The target was the 16S rRNA (guanine(966)-N(2))-methyltransferase RsmD from Mycoplasmopsis synoviae, with the sequence: MLRVIAGKYRNRKVNQPSKETTRSTIEKIREAIFSSIAFKLPDKSFLDLFSGSGIWSIEASSRGASQVVGIEKDRKAYKIILENINSIKIDNISIKNIDAMEFIKNNTMVFDFIFIDPPFIRYDYINDSLKFIQENKSLNEDGEIILHTDDYRQVVVPEKLKIYKEKRYGKKFIYFIVWK

The starting design was a 69-residue minibinder, with the sequence: SEEEELKRRYFRTQRERLRAGFRRLYEMDRQGASQAELDAADAAQNAEMLALKEEYFRRRDEIRAAREQ

Predicted starting complex, target first:
Amino acid sequence: MLRVIAGKYRNRKVNQPSKETTRSTIEKIREAIFSSIAFKLPDKSFLDLFSGSGIWSIEASSRGASQVVGIEKDRKAYKIILENINSIKIDNISIKNIDAMEFIKNNTMVFDFIFIDPPFIRYDYINDSLKFIQENKSLNEDGEIILHTDDYRQVVVPEKLKIYKEKRYGKKFIYFIVWK
Amino acid sequence: SEEEELKRRYFRTQRERLRAGFRRLYEMDRQGASQAELDAADAAQNAEMLALKEEYFRRRDEIRAAREQ
Repeated sequence: MLRVIAGKYRNRKVNQPSKETTRSTIEKIREAIFSSIAFKLPDKSFLDLFSGSGIWSIEASSRGASQVVGIEKDRKAYKIILENINSIKIDNISIKNIDAMEFIKNNTMVFDFIFIDPPFIRYDYINDSLKFIQENKSLNEDGEIILHTDDYRQVVVPEKLKIYKEKRYGKKFIYFIVWK
Repeated sequence: SEEEELKRRYFRTQRERLRAGFRRLYEMDRQGASQAELDAADAAQNAEMLALKEEYFRRRDEIRAAREQ
């Protein structure tokens, strides 16, 4: 089980598909990311493009995001996210059961925060997502993309975007990306 | 400013429509709506959101152009 670290739903438990995750490292990264955006996040919109367990979506809501959208293509994982949201009685997360690449390619919304943590070694998903976000103006002018990757050398940042901050946790890299 | 007020209205409207649409789709699914019915409602919401986004950028660009004159 994962837990919500801070905010409205602090210490609530979230079911996850796998038991083999190193929980303390993942919690440290989640705390570091949300601490770095803590003063900006309240009343803002947040996209969790590769939701997985939904913990990033739930943490963003817990910390005061006004609206959260989560994307998860796996039907079983999607149902688990819905169960967790309903159990906690969260009313501002919209989970869509759709392929993340189809969603971001055709996205009709603008977000203040976009979190990108794709499946292992799918660096094409990272790069295509960044390209679509730029092309479709999916990120608010004052917004940030938060990107998790295990190989920074695979990341190609489009012309109008830039990395302004990096955090490193062993082999894991967190990039904060904004408009130039 | 005029531009900041426009942006605030856009994000408020986007949020309100997203929440209403998600609730509608969730209730439709619970009540046994067909996949075709769910897809049609989702497509209608996406079209509405796109129109809102395009209008926002159009108005923003007009405000910015007027400032350069």

The site comprised target strands bearing Gln67, Ser94 and Lys96, a loop presenting Thr108, Met109 and Val110, and a polar stretch from Asn136 to Asp142. Two binder helices covered it, combining mostly nonpolar packing with hydrogen bonds to the target backbone and salt bridges to target Lys96, Glu141 and Asp142. All structures and binding effects described here were computed, not measured.

The Phe22Leu variant was predicted to be a worse binder than the starting design, which remained the running best. Phenylalanine at this first-helix position had rested on target Ser94, and leucine reached Lys96 as well. Although binder Arg19 gained a hydrogen bond to the backbone of target Asp91, binder Arg15, Leu18 and Phe57 lost their packing against target Ser66, Gln67 and Val110, respectively. These scattered losses may have outweighed the gains.

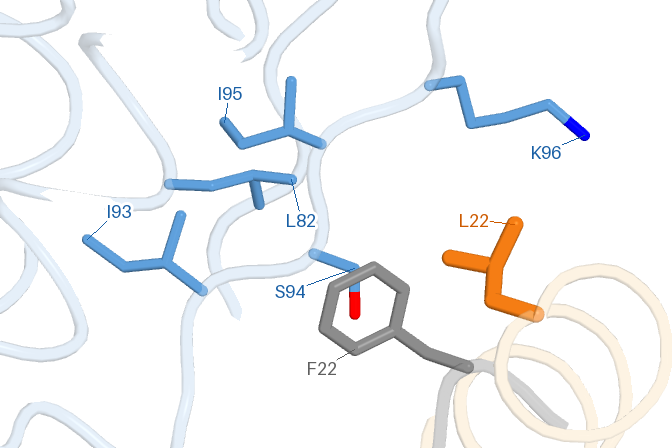
Phe22Leu beside target Ser94 and Lys96, with the old side chain in gray, the new one in orange and target residues in blue. Dashes in these pictures mark polar contacts in a single prediction; the text goes by what most predictions agree on, which may be fewer bonds.

Introducing Arg64Asn into the binder greatly decreased its predicted affinity. Arg64, late in the second helix, had formed a salt bridge with target Glu141, whereas asparagine made no lasting contact. The shorter, neutral side chain presumably lacked both the reach and the charge to engage that carboxylate.

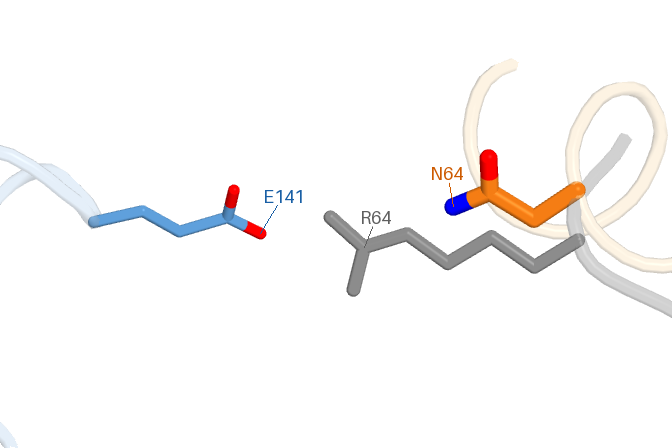
Arg64Asn shown with target Glu141.

For Gln14Leu, Leu18Tyr and Asp42Ser together, the computed verdict was a large loss. Binder Gln14 had hydrogen-bonded to the backbone of target Val110, binder Leu18 had lain against target Gln67 and Met109, and binder Asp42 had paired with target Lys96. The variant could not be placed reliably on the target. Leucine offers no side-chain hydrogen bond and serine no charge, but neither edit was tested separately.

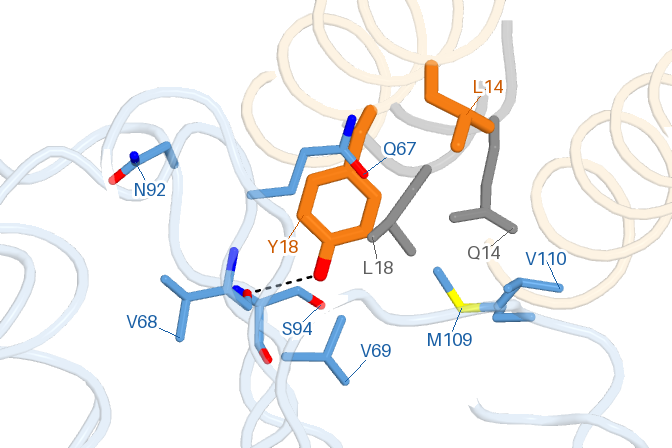
Leu18Tyr and Gln14Leu with target Gln67, Met109 and Val110.

Placing Leu50Thr in the second helix sharply lowered the expected affinity. Leucine had packed against target Thr108, which the shorter, more polar threonine only grazed. This suggested that the position needed enough hydrocarbon to span the gap to the loop.

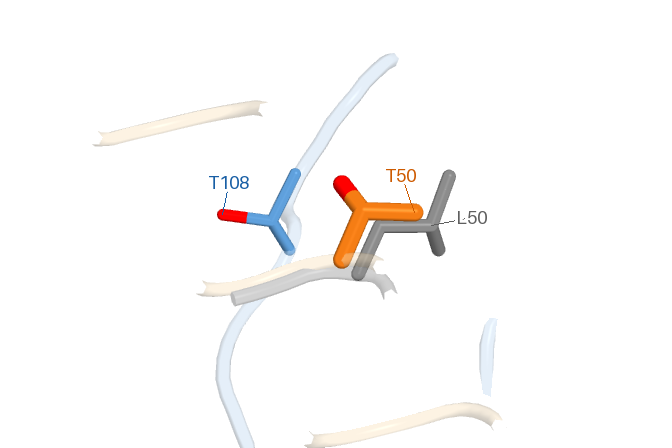
Leu50Thr opposite target Thr108.

With Phe11Leu, Arg15Tyr and Phe22Asn, all in the first helix, the design was predicted to bind far more loosely. Binder Tyr15 hydrogen-bonded to the backbone of target Asn92 and Ile93, and binder Asn22 to target Ser94. However, leucine only skimmed target Val110 and Asn140, where the binder's Phe11 ring had sat, and binder Phe57 lost its hold on target Val110 and Lys137. The added polar contacts apparently could not repay the lost aromatic packing, although no single edit could be blamed.

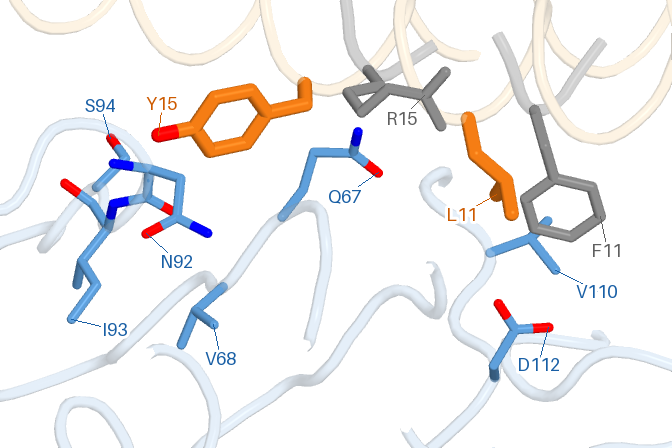
Arg15Tyr and Phe11Leu with target Gln67, Asn92, Ile93 and Val110.

When introduced together, Phe11Tyr, Phe22Tyr and Lys53Arg severely impaired modelled binding. The two phenylalanines had supplied packing, and binder Lys53 had lain against target Val110 while donating a hydrogen bond to the backbone of Asn136. No dependable arrangement of the complex emerged, so contacts could not explain why these chemically conservative edits cost so much.

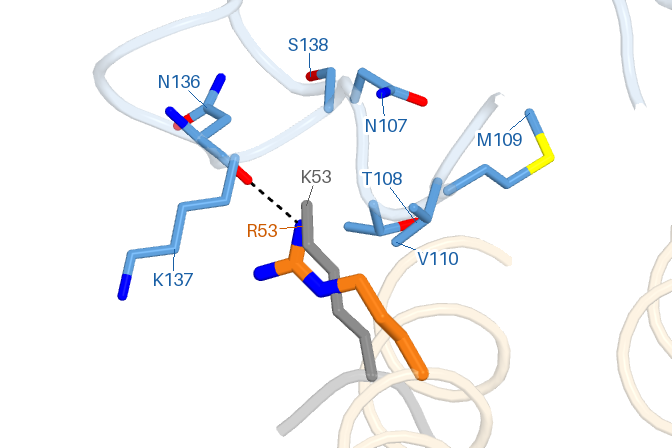
Lys53Arg among target Asn107 to Val110 and Asn136 to Ser138.

The variant carrying Leu18Phe, Phe22Leu and Met49Leu was a better binder in the prediction and became the running best. At binder position 18, phenylalanine gave up target Gln67 but kept Met109 and spread onto Val69, Ser94 and Lys96. Binder Leu22 touched target Ser94 and Lys96, while binder Leu49, like the methionine before it, met target Met109. Elsewhere, binder Asp29 gained a salt bridge with target Arg75. Since Phe22Leu alone had been unfavorable, the gain probably depended on its companions. A broad ring covering the strands was a plausible cause, though its effect was not isolated.

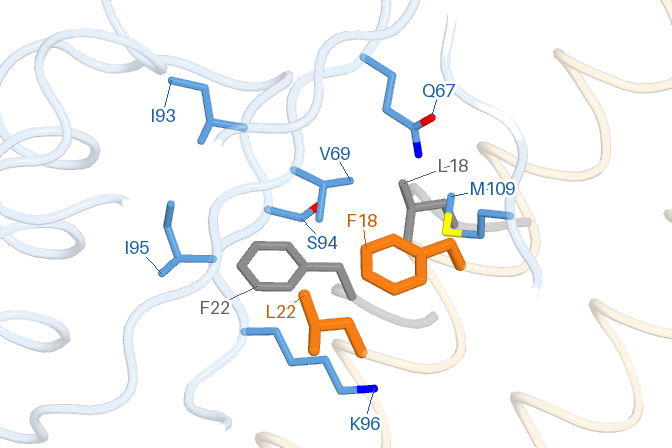
Leu18Phe and Phe22Leu with target Val69, Ser94, Lys96 and Met109.

Introducing Arg19Met into this new running best decreased its computed affinity. The first-helix arginine had leaned on target Asn92, whereas methionine merely brushed Asp91 and Ser94. A long, positive side chain probably suited this polar, acidic loop better than a nonpolar one.

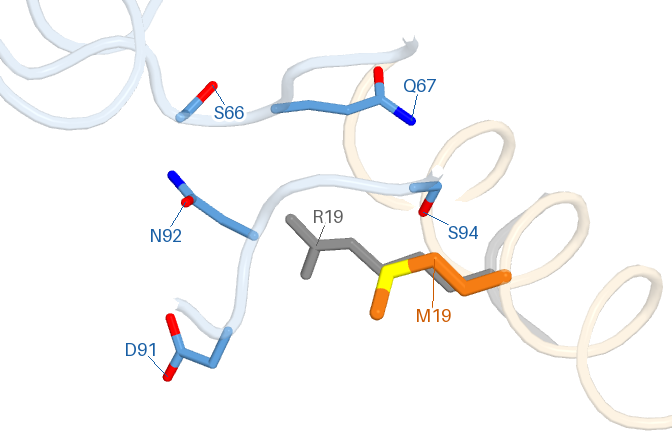
Arg19Met near target Asp91, Asn92 and Ser94.

The predicted verdict on Asn46Asp was a gain, and the edit was carried forward into the running best. Asparagine in the second helix had made only glancing contact with target Lys96 and Thr108, while aspartate settled against Thr108. Binder Gln14 also acquired a hydrogen bond to target Gln67, and binder Phe18 extended to target Gln67 and Asn92, although the bridge to target Arg75 was among the contacts lost. Attraction to target Lys96 may have helped, but the new aspartate formed no salt bridge, and a small reseating of the binder was another possible explanation.

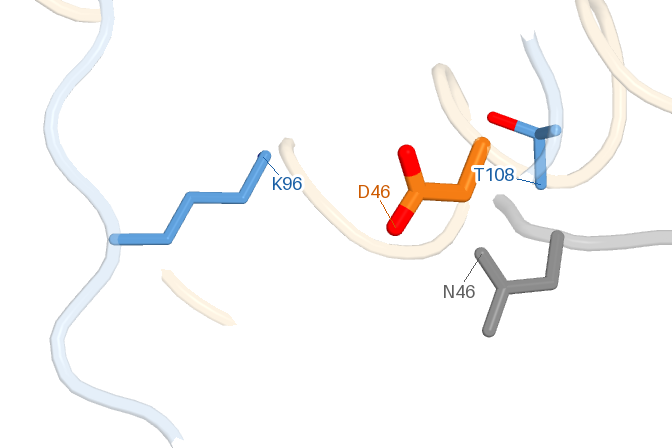
Asn46Asp with target Lys96 and Thr108.

Adding Leu50Thr to the updated running best lowered its expected affinity. As before, threonine scarcely reached target Thr108. Binder Lys53 also lost its packing on that residue, binder Gln14 its hydrogen bond to target Gln67, and binder Arg19 a salt bridge to target Asp91. A loss in both backgrounds strengthened the case for leucine's length and nonpolar character.

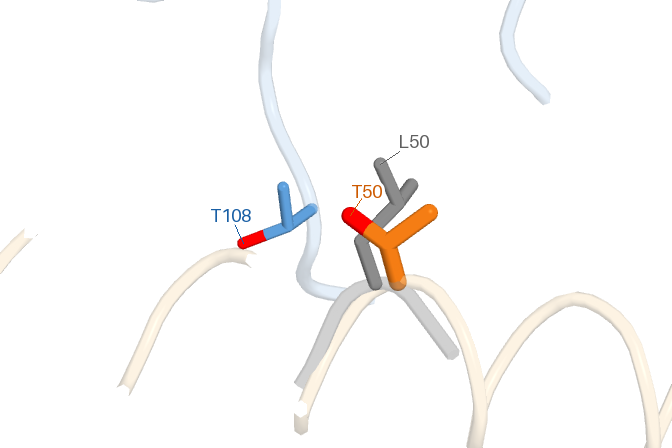
Leu50Thr shown beside target Thr108.

With Phe11Tyr, Phe18Trp and Lys53Leu, the binder was modelled as holding the target much more loosely. It adopted a different position, with tryptophan against target residues including Phe39, Lys40 and Val178, tyrosine at target Pro42 to Lys44, and leucine on target Phe39 and Pro42. Binder Lys53 had hydrogen-bonded to the backbone of target Asn107, Met109 and Asn136, which a leucine side chain cannot do. Removing that anchor may have encouraged the move, as may either altered ring.

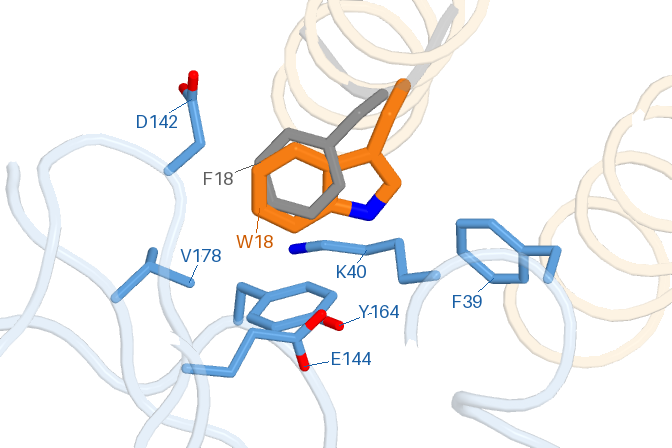
Phe18Trp with target Phe39, Lys40, Asp142, Glu144 and Val178, the old binder being superimposed on the new pose.

When introduced into the first helix, Lys7Met impaired predicted binding. Lysine had formed a salt bridge with target Asp142 and a hydrogen bond with Asn140. Methionine hardly met Asn140, and the bond between binder Gln14 and target Gln67 also disappeared. Because the two side chains are of similar size, the charged amino group was probably what mattered.

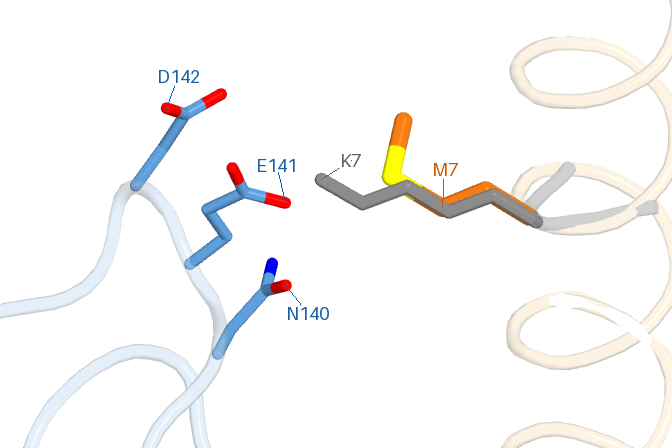
Lys7Met beside target Asn140, Glu141 and Asp142.

The Ile63Leu variant was predicted to be about as good a binder as the running best, and the edit was not retained. Neither side chain at this second-helix position made sustained contact with the target, which fitted the indifference to exchanging one isomer for another.

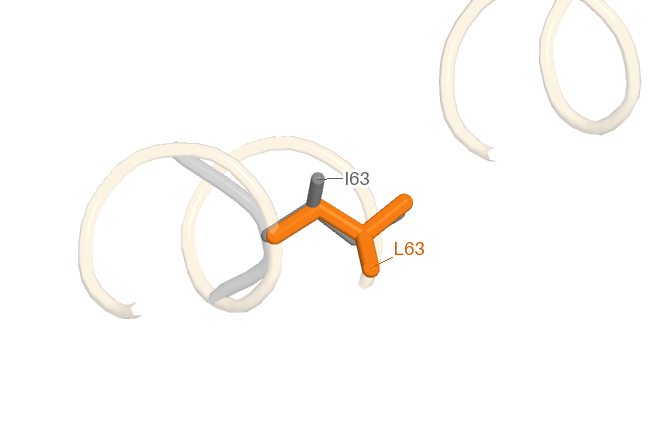
Ile63Leu, with no target residue near enough to be drawn.

Introducing Phe57Ile into the second helix decreased the modelled affinity. The ring had spanned target Val110 and Lys137, but isoleucine retained only Lys137. Hydrogen bonds from binder Gln14 to target Gln67 and from binder Lys53 to the backbone of target Met109 were also lost, suggesting that the larger side chain helped to seat the wider interface.

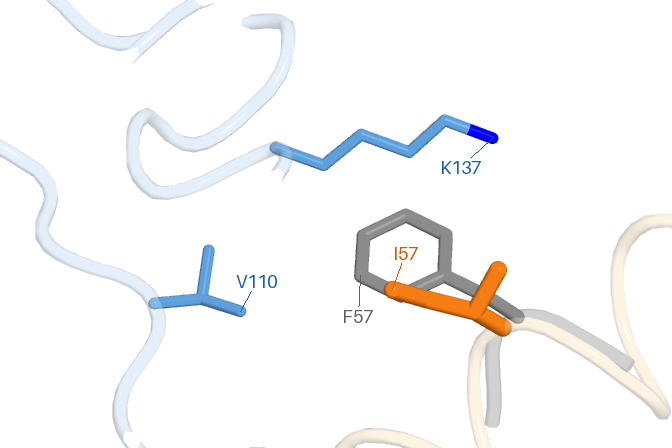
Phe57Ile with target Val110 and Lys137.

Taken together, Phe11Trp, Leu49Tyr and Lys53Arg produced a large computed loss. The original residues had surrounded the target loop from Thr108 to Val110, and the variant yielded no trustworthy binding geometry. Every edit added bulk, so crowding was conceivable. Lys53Arg had also appeared in an earlier poor combination, but was never examined alone.

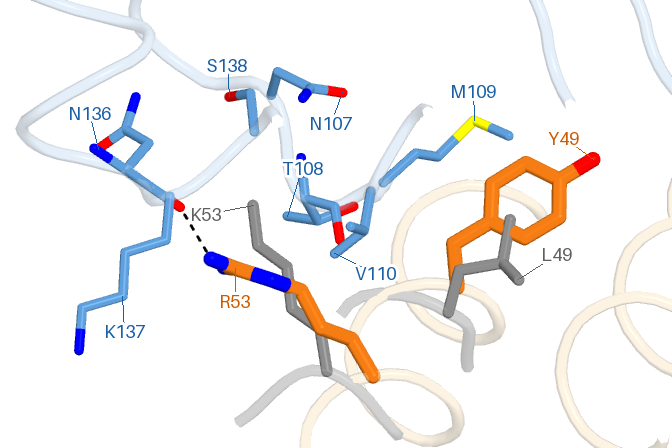
Lys53Arg and Leu49Tyr with target Thr108, Met109, Val110 and Asn136.

Making the Gln14Arg edit markedly lowered the predicted affinity. Glutamine had lain against target Met109 while hydrogen-bonding to Gln67 and the backbone of Val110. With arginine, the placement of the binder was too uncertain for contacts to be assigned. An amide can both donate and accept hydrogen bonds, whereas the longer, charged arginine side chain only donates, and it may have fitted neither the space nor the partners.

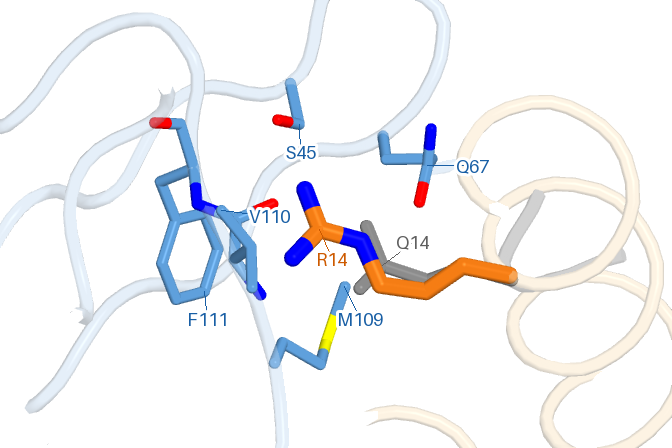
Gln14Arg with target Gln67, Met109 and Val110, the variant being superimposed on the earlier design's pose.

The best design overall carried Leu18Phe, Phe22Leu, Asn46Asp and Met49Leu. It had a confidently modelled interface and was predicted to bind better than the starting design. Its sequence was: SEEEELKRRYFRTQRERFRAGLRRLYEMDRQGASQAELDAADAAQDAELLALKEEYFRRRDEIRAAREQ

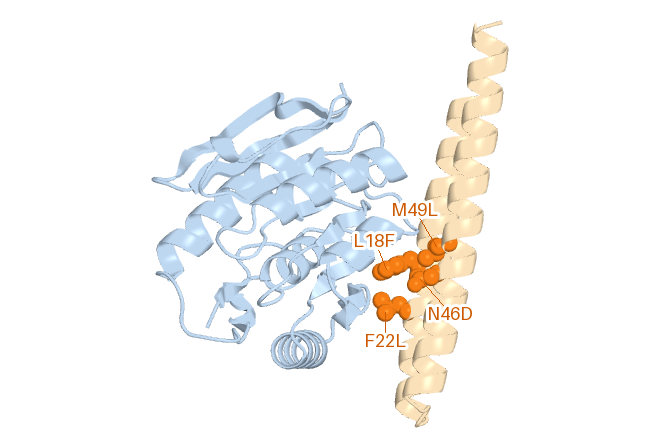
The final complex, with the target in pale blue, the binder in pale orange and side chains that differ from the start as orange spheres.

Overall, the predictions favored a binder that enclosed the target's Thr108 to Val110 loop with aromatic rings at binder positions 11 and 57 and leucines at 49 and 50, supported by aspartate at 46. Over the target strands they favored phenylalanine at binder position 18 with leucine at 22, although these and Leu49 improved the design only as a set. Binder Gln14 and Lys53 supplied hydrogen bonds to the target backbone. Around them, the preferred side chains were long and positive, with binder Lys7, Arg19 and Arg64 facing target Asp142, Asp91 and Glu141, respectively. The predictions argued against neutralizing those charges, shortening the side chain at 50, removing the ring at 57, placing arginine at 14, or enlarging several residues around the central loop at once.